User: The target is a peptide ABC transporter ATP-binding protein from Psychromonas: MQNLLNITNLAKEYRRSNGLFRSQLQDAYRNINFSLDKGKTLSIIGESGSGKSTLVQTIAGLRTQTHGEIYLHGKALSNVSLQERCKSIRMLFHAPSNSLNPKATIGRILTAPLELNSNFTAIEREVQIKKTLNLVGLLPDYLAFYPNMLSSVQQHQVALARAMILEPDIIIADEILAGLDISLRFKLVNLLLNIQEEKQVSYIMVAHNMSLVRHVSDNLIVMHQGNIVENDTTENVYNSPKSNKTKHLLQSHQPDYRK

The starting nanobody, numbered sequentially along its chain, is: QWQLVESGGGLVQAGGSLRLSCTASGFISSFKAVGWYRQTAGNEREWVAFIARIDITSYADSVKGRFTISRDNAKNTVYLQMNSLKPEDTAVYYCAAKLIGSLRFDEGTIDYWGQGTPVTVSS

Predicted structure:
């Protein structure tokens, strides 16, 4: 199994105002160590303010760590330009279908990243676009459509196609399933699993909702107050949680977890 | 570290053929693109061809129709089949691989280079 991502002693401090003209250093996260293998899914869970969103934004390059290092394919990301690293690690925010430009056709939405980030000719871009549409389950006929002509499922398929079009190693999914009805949620989970099977892309999923974590995740990290309090296979965390915080999180979310 | 090892270079008559091989120490499927550059004496390195992870191939105009790039993931090897060779194809050929970043195969974005294999095409 190929180790894809290694996080070593990662920490992030920031200044927070505690009054007029005063600030103090606070840790967003500290002592973060973990790895992710190619073709695997890691879920990161924890309460609001646990540091999980800041951590994944750091991995994506949207934030800079204060200490430690991130290795992708064994290469330290501090030695890689932001422009290049963000093409290998793609982040999807909540409600990813809302990020589609409503004034652009699907063809335009998918072509633009290739024009900016490849040496492909027009014919080669068409090949990549068609392969990526097939990957996400869309027909080429949809290239002429605008986003508002598509169903909600199809809009999410386009958002995933856009994320995949540059062949990333990792997709970070930050709460992308939150607030979706159950039918759409299951369809997107199946799509993510199919993409992973075909392309061996790895996922980092940030979630508050435990109903999907057990189904999609190979490994689970639980964060509390900027620290990792669990880091194990998903089944071990569910069956033998070690931290009281983890036990509380699993109990608090059991209505969302089907037995 | 990733290592790239070229083979298959040598001396050939004009009109002849050679097949270059590039074998990676890691999984070649991990690279976003693998390809070839060449360099003649006194000149800058020149792009020849690449194959993307998605099997899209691209060629410099000077070799289009004569050279074919292919990948064998099971053998962890990328091949450059060079047909209808001309004296102008005489160069040291370097395997190049891009691991992180965009789908551009520009010289400045290459993560790993092979040691080079010389090709001489006699008239």
């Amino acid at each position: 199994m190929q180790n894809l991502l290694n996080i070593t002693n990662l920490a992030k401090e920031y200044r927070r105002s505690n009054g007029l003209f005063r600030s103090q250093l606070q840790d967003a996260y500290r002592n973060i160590n973990f790895s992710l293998d190619k073709g695997k899914t890691l879920s990161i869970i924890g309460e609001s303010g646990s540091g999980k969103s800041t951590l994944v934004q750091t991995i994506a390059g949207l934030r800079t760590q204060t200490h430690g290092e991130i290795y992708l394919h064994g290469k330290a990301l501090s030695n890689v330009s932001l422009q290049e690293r963000c093409k290998s690690i793609r982040m999807l925010f909540h409600a990813p279908s809302n990020s589609l430009n409503p004034k652009a056709t699907i063809g335009r939405i998918l072509t633009a990243p290739l024009e900016l980030n490849s040496n492909f000719t027009a014919i080669e871009r068409e090949v990549q676009i068609k392969k990526t549409l097939n990957l996400v389950g869309l027909l080429p006929d949809y290239l002429a459509f605008y986003p508002n002509m598509l169903s909600s499922v199809q809009q999410h398929q386009v958002a995933l196609a856009r994320a995949m079009i540059l062949e990333p190693d990792i997709i970070i999914a930050d709460e992308i399933l939150a607030g979706l009805d159950i039918s759409l949620r299951f369809k997107l989970v199946n799509l993510l699993l199919n993409i992973q099977e075909e392309k061996q892309v790895s996922y980092i999923m940030v979630a508050h909702n435990m109903s999907l974590v057990r189904h999609v995740s190979d490994n689970l990290i639980v964060m509390h107050q900027g620290n990792i309090v669990e880091n194990d296979t998903t089944e071990n965390v569910y069956n033998s949680p070690k931290s009281n915080k983890t036990k509380h999180l699993l109990q608090s979310h059991q209505p969302d977890y089907r037995k | 570290q990733w290592q790239l090892v070229e083979s298959g270079g040598g001396l050939v008559q004009a009109g002849g053929s050679l097949r270059l091989s590039c074998t990676a120490s890691g999984f070649i499927s991990s690279f976003k693109a693998v390809g070839w550059y060449r360099q003649t004496a006194g000149n800058e390195r020149e792009w020849v061809a690449f194959i993307a992870r998605i099997d899209i191939t691209s060629y410099a105009d000077s070799v289009k129709g004569r050279f074919t790039i292919s990948r064998d993931n099971a053998k962890n090897t990328v091949y450059l089949q060079m047909n209808s060779l001309k004296p102008e194809d005489t160069a040291v050929y370097y395997c190049a691989a891009k691991l992180i970043g965009s789908l551009r195969f520009d010289e400045g974005t290459i993560d790993y280079w092979g040691q080079g294999t010389p090709v001489t095409v006699s008239s």

Reply: Every structure and outcome here is a prediction, not an experimental measurement.

User: Would the nanobody bind better or worse after S30T and L103I?

Reply: Far worse, by prediction. Binder Ser30 in CDR1 only grazes the target, while Leu103 in CDR3 rests against target Ser118, Phe120 and Leu166. The edited design has no reliable pose, and neither edit can be blamed alone.

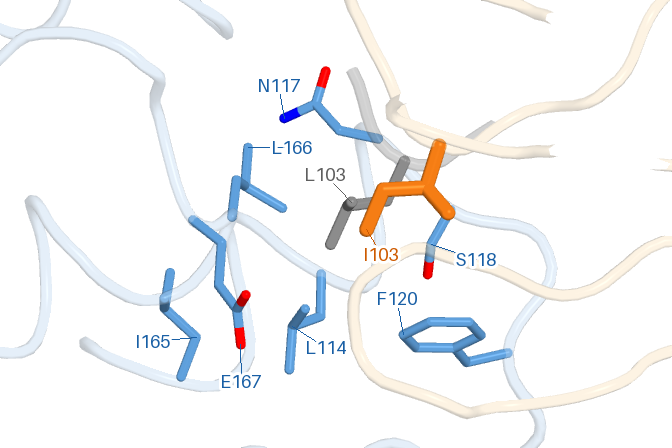
L103I near target Asn117, Phe120 and Leu166, with the old side chain gray, the new one orange and target residues blue. Throughout, dashed lines are the polar contacts of just the one model drawn; the text goes by what most predictions agree on, which may be fewer bonds.

User: Is the I56V design worse at binding than the incumbent, still the starting sequence?

Reply: No, they are predicted to be comparable, so Ile56 stays. Valine at this CDR2 position keeps contact with target Phe120 and Glu124 and adds Val127 and Gln128. Losses elsewhere, including binder Ile54's contact with target Phe120, may offset that.

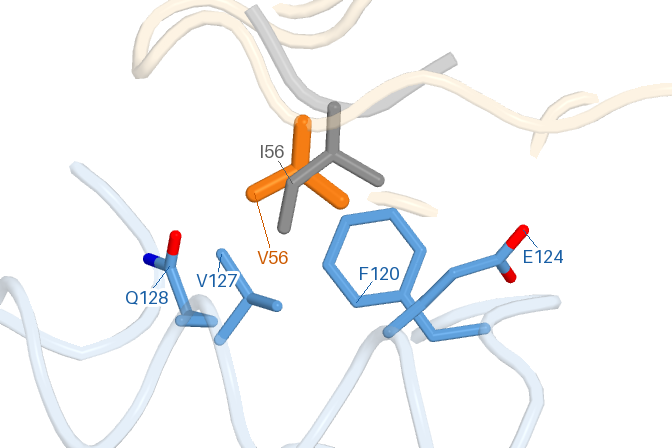
I56V beside target Phe120, Glu124, Val127 and Gln128.

User: Describe how the L103N design binds compared with the incumbent.

Reply: It is expected to bind far more weakly. Asparagine preserves the backbone hydrogen bond with target Asn117 but loses contact with Leu166. A polar amide probably suits this greasy patch much less than leucine does.

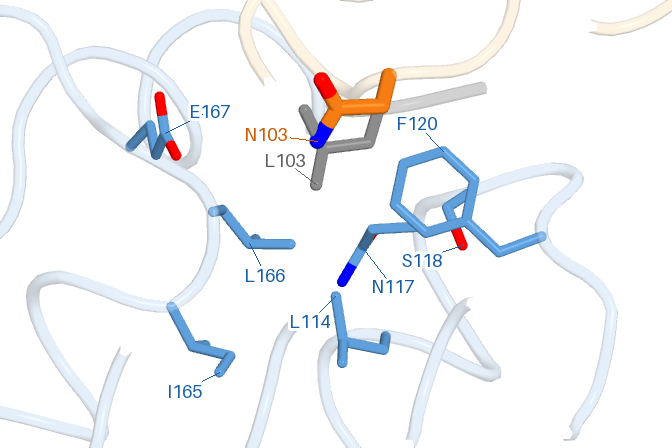
L103N among target Asn117, Ser118, Phe120 and Leu166.

User: Is the design with A52N and I54Y an improvement?

Reply: Yes, a predicted improvement, and it becomes the incumbent. In CDR2, Ala52 hardly reaches the target, whereas asparagine hydrogen-bonds to target Glu167. Tyr54 keeps isoleucine's backbone bond to target Lys131, trades contact with Phe120 for Lys199, and hydrogen-bonds to the Met164 backbone. Both new polar groups find partners, so either or both may help.

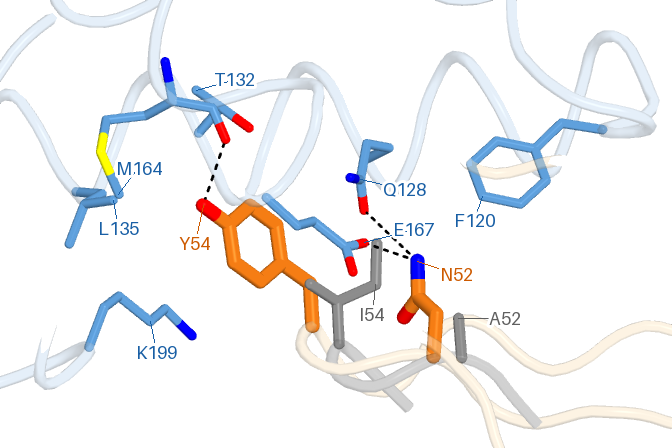
A52N and I54Y with target Gln128, Met164, Glu167 and Lys199.

User: Would binding be better or worse after K32T?

Reply: Much worse, the prediction says. Lys32 in CDR1 hydrogen-bonds to the backbones of target Lys87 and Leu166. Threonine is probably too short to reach those carbonyls, though the design cannot be placed with confidence.

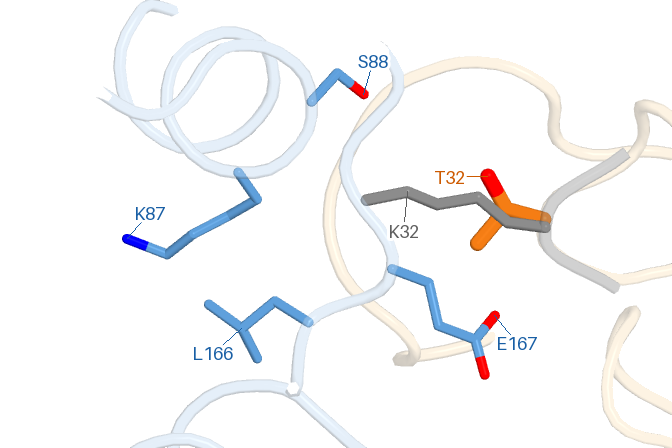
K32T near target Lys87, Ser88, Leu166 and Glu167.

User: Is the R53K design worse at binding than the incumbent?

Reply: Yes, worse as modelled. Binder Arg53 forms a salt bridge with target Asp169 and bonds to the Glu167 and Pro168 backbones. Lysine pairs with Glu167 instead, and binder Lys32 loses its bonds to the target backbone. Charge alone seems insufficient without arginine's broad hydrogen-bonding head.

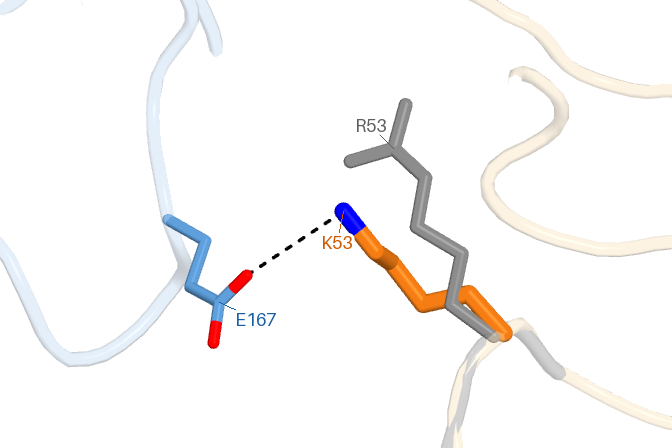
R53K beside target Glu167, with the old binder superimposed on the new pose.

User: How does the design with S102D and D106K compare?

Reply: It is predicted to bind about as well, and neither edit is kept. Asp102 still touches target Asn117 but lacks serine's backbone bond to Glu84, while Lys106 gives up aspartate's hydrogen bond to target Asn119. New contacts, such as binder Arg104 bonding to the backbone of target Leu116, may compensate.

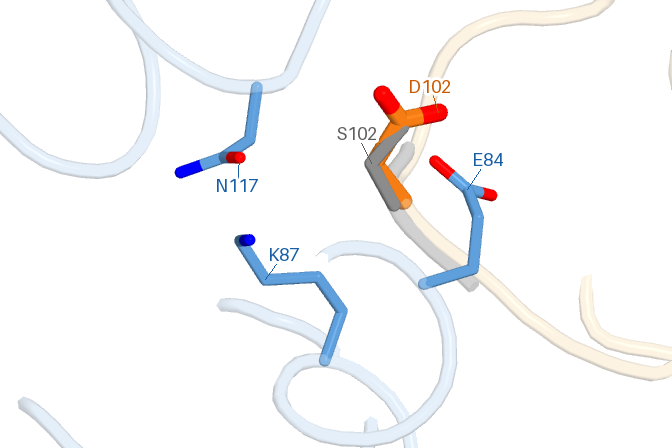
S102D with target Glu84, Lys87 and Asn117.

User: Is L103I alone an improvement over the incumbent?

Reply: No, it is a predicted step backward. Isoleucine keeps all of leucine's target partners, so those contacts do not explain it. Branching nearer the backbone may disturb neighbors: binder Ser102 loses contact with target Asn117, and binder Lys32 with target Glu167.

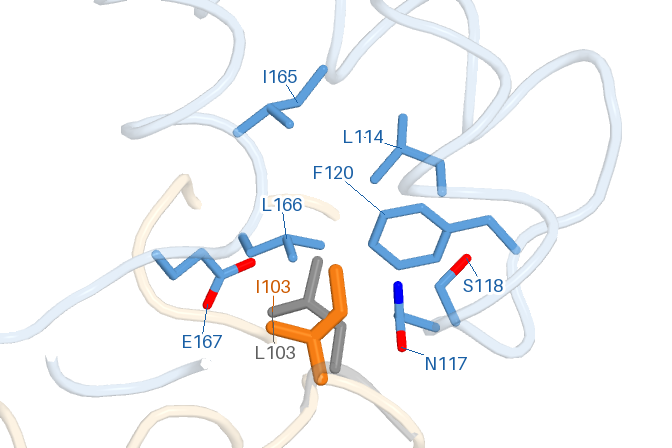
L103I among target Asn117, Phe120, Leu166 and Glu167.

User: Would the nanobody bind better or worse after R104E?

Reply: Far worse, as computed. Arg104 in CDR3 lies along target Asn117 to Asn119, bonding to the backbones of Asn117 and Ser118. Glutamate loses both bonds, and binder Lys98 loses its salt bridge with target Glu84. The shorter, oppositely charged side chain may unseat the loop.

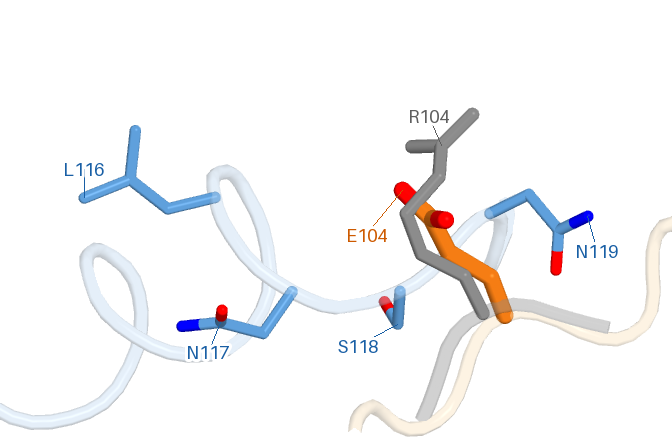
R104E along target Leu116, Asn117, Ser118 and Asn119.

User: Is I56V, now alongside Asn52 and Tyr54, worse than the incumbent?

Reply: No, it is predicted to be better, and it is carried forward. Valine retains target Phe120, Glu124, Val127 and Gln128 and adds Lys131, while binder Ile100 regains target Val80. Since this edit was neutral earlier, the smaller side chain may fit better specifically in the altered CDR2.

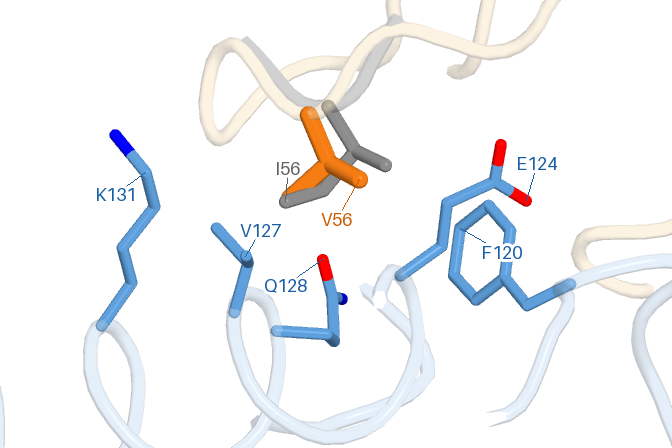
I56V with target Phe120, Glu124, Val127, Gln128 and Lys131.

User: Describe how the T109Q design compares.

Reply: Its expected binding is about the same, so Thr109 stays. Threonine at this CDR3 position has no lasting target contact, and glutamine only brushes target Glu84, probably too lightly to matter.

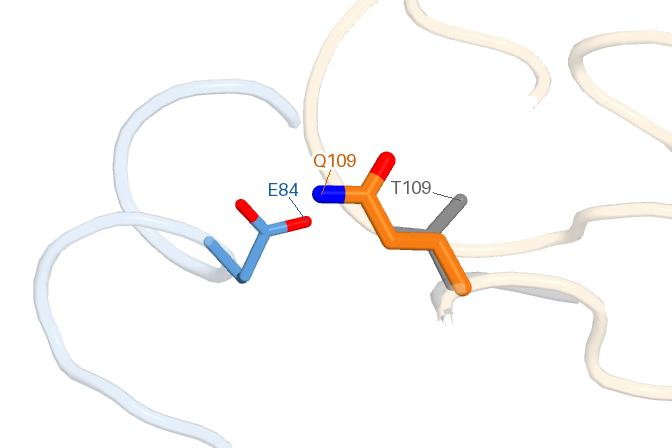
T109Q near target Glu84.

User: Is the design with S102K and L103M an improvement?

Reply: No, the prediction is a large step backward. Lys102 only skims target Asn117, where serine sat snugly. Met103 still touches target Leu166 and Glu167 and gains Phe120, but loses Ser118 and the backbone bond with Asn117. Losing that pairing may be the cost, though either edit could cause it.

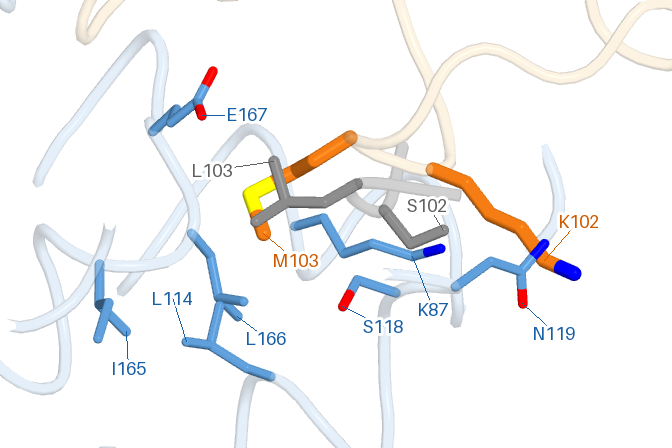
S102K and L103M with target Lys87, Ser118, Leu166 and Glu167.

User: Would binding be better or worse after G101M?

Reply: Much worse, by prediction. The backbone of binder Gly101 hydrogen-bonds to target Ser88. Methionine loses that bond and makes only glancing contacts, while binder Lys32 lets go of target Leu166. The loop probably needs glycine's small size or flexibility here.

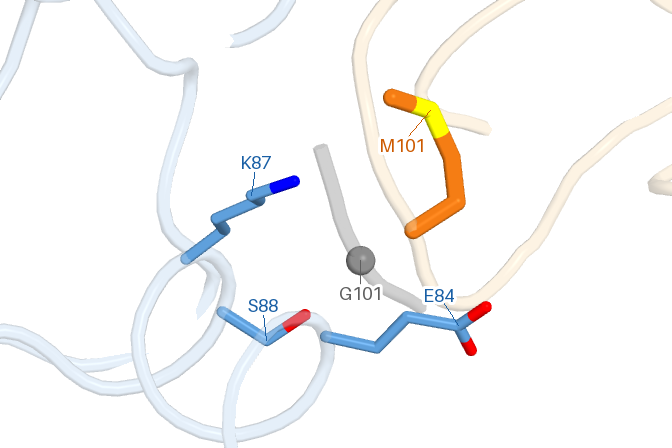
G101M beside target Glu84, Lys87 and Ser88.

User: Is the design with N52F and R104Y worse than the incumbent?

Reply: Yes, it is predicted to be far worse, with no dependable pose. Phenylalanine cannot replace binder Asn52's side-chain hydrogen bonds to target Gln128 and Glu167, and tyrosine may fit against target Ser118 and Asn119 less well than arginine. Their effects cannot be separated.

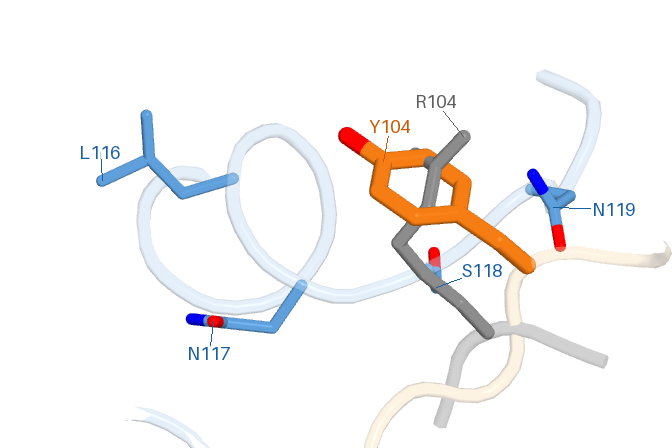
R104Y near target Leu116 to Asn119, with the edited design overlaid on the earlier pose.

User: How does the S102W design bind relative to the incumbent?

Reply: Far more weakly, as modelled. Tryptophan keeps serine's contact with target Asn117 and adds Gln83, Glu84 and Leu116, yet binder Arg104 loses its backbone bond with target Asn117. The bulky ring seems to gain surface contact at the expense of backbone pairing.

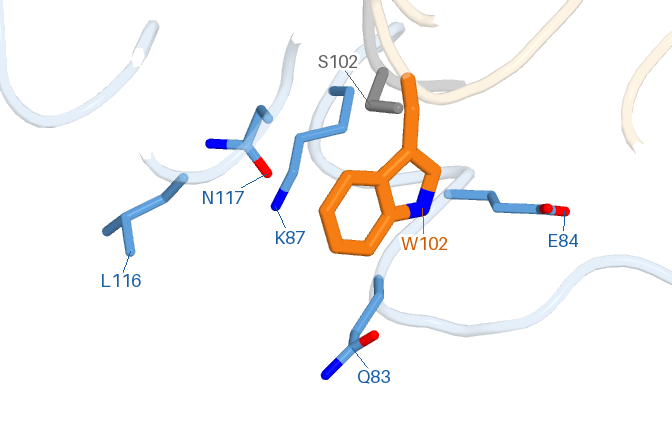
S102W among target Gln83, Glu84, Leu116 and Asn117.

User: Is the Y112N design an improvement?

Reply: No, it is predicted to be on par and is not kept. Binder Tyr112 just grazes target His73, and asparagine makes no stable contact, suggesting that the ring contributes little.

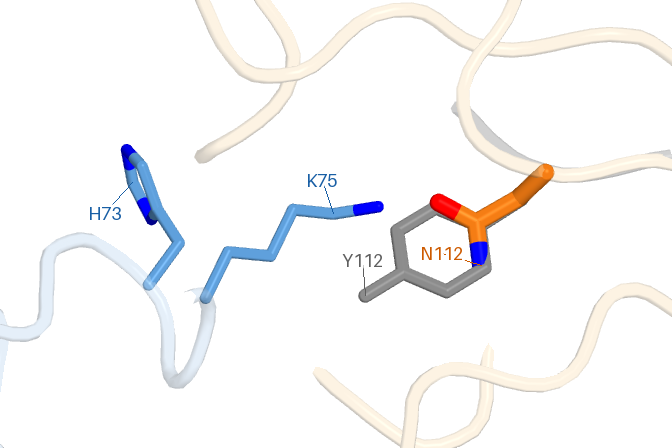
Y112N near target His73 and Lys75.

User: Would the nanobody bind better or worse after A33L?

Reply: Better, according to the prediction, making this the incumbent. Neither side chain at this CDR1 position holds a target contact, so the effect is presumably indirect. Leucine may adjust nearby loops: binder Lys32 gains a bond to the backbone of target Glu167, and binder Phe50 meets target Asn119, though binder Asp106 loses its bond there.

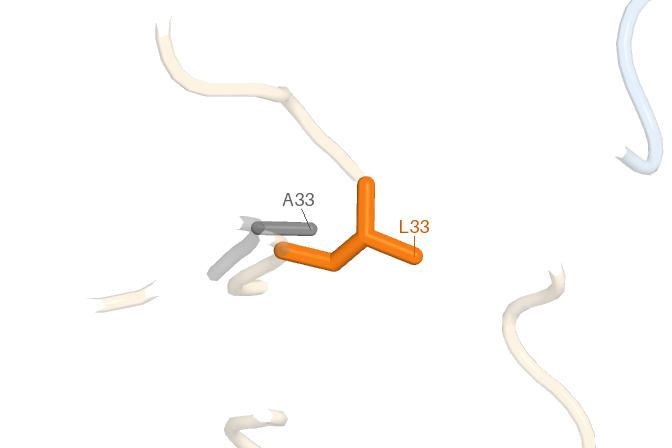
A33L, with no target residue close enough to draw.

User: Which design is best overall?

Reply: The one carrying A33L, A52N, I54Y and I56V, predicted to bind far better than the start: QWQLVESGGGLVQAGGSLRLSCTASGFISSFKLVGWYRQTAGNEREWVAFINRYDVTSYADSVKGRFTISRDNAKNTVYLQMNSLKPEDTAVYYCAAKLIGSLRFDEGTIDYWGQGTPVTVSS

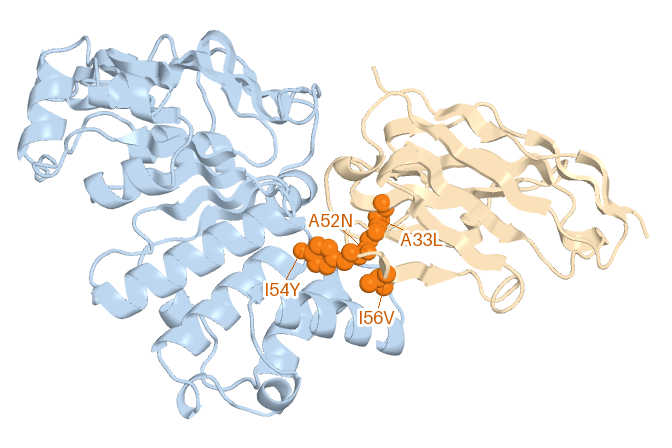
The whole complex, with the target pale blue, the binder pale orange and the side chains changed from the start as orange spheres.

User: What does this target want from a binder?

Reply: The predictions favor a CDR3 whose backbone pairs with target Asn117. That goes with glycine at binder position 101, a small residue at 102, leucine at 103 against target Leu166, and arginine at 104. Around target Leu166 to Asp169, they favor the long, basic hydrogen-bond donors of binder Lys32 and Arg53.

In the binder's CDR2, they favor Asn52 and Tyr54 together, bonding to target Glu167 and Met164, and alongside them a compact Val56 against the helix bearing target Val127. Hydrophobic Leu33 appears to help from within the binder, while its positions 109 and 112 tolerate the edits tried.

They argue against bulk at binder positions 101 and 102, a polar or beta-branched residue at 103, an acid at 104, a short side chain at 32, and even the charge-preserving swap to lysine at 53.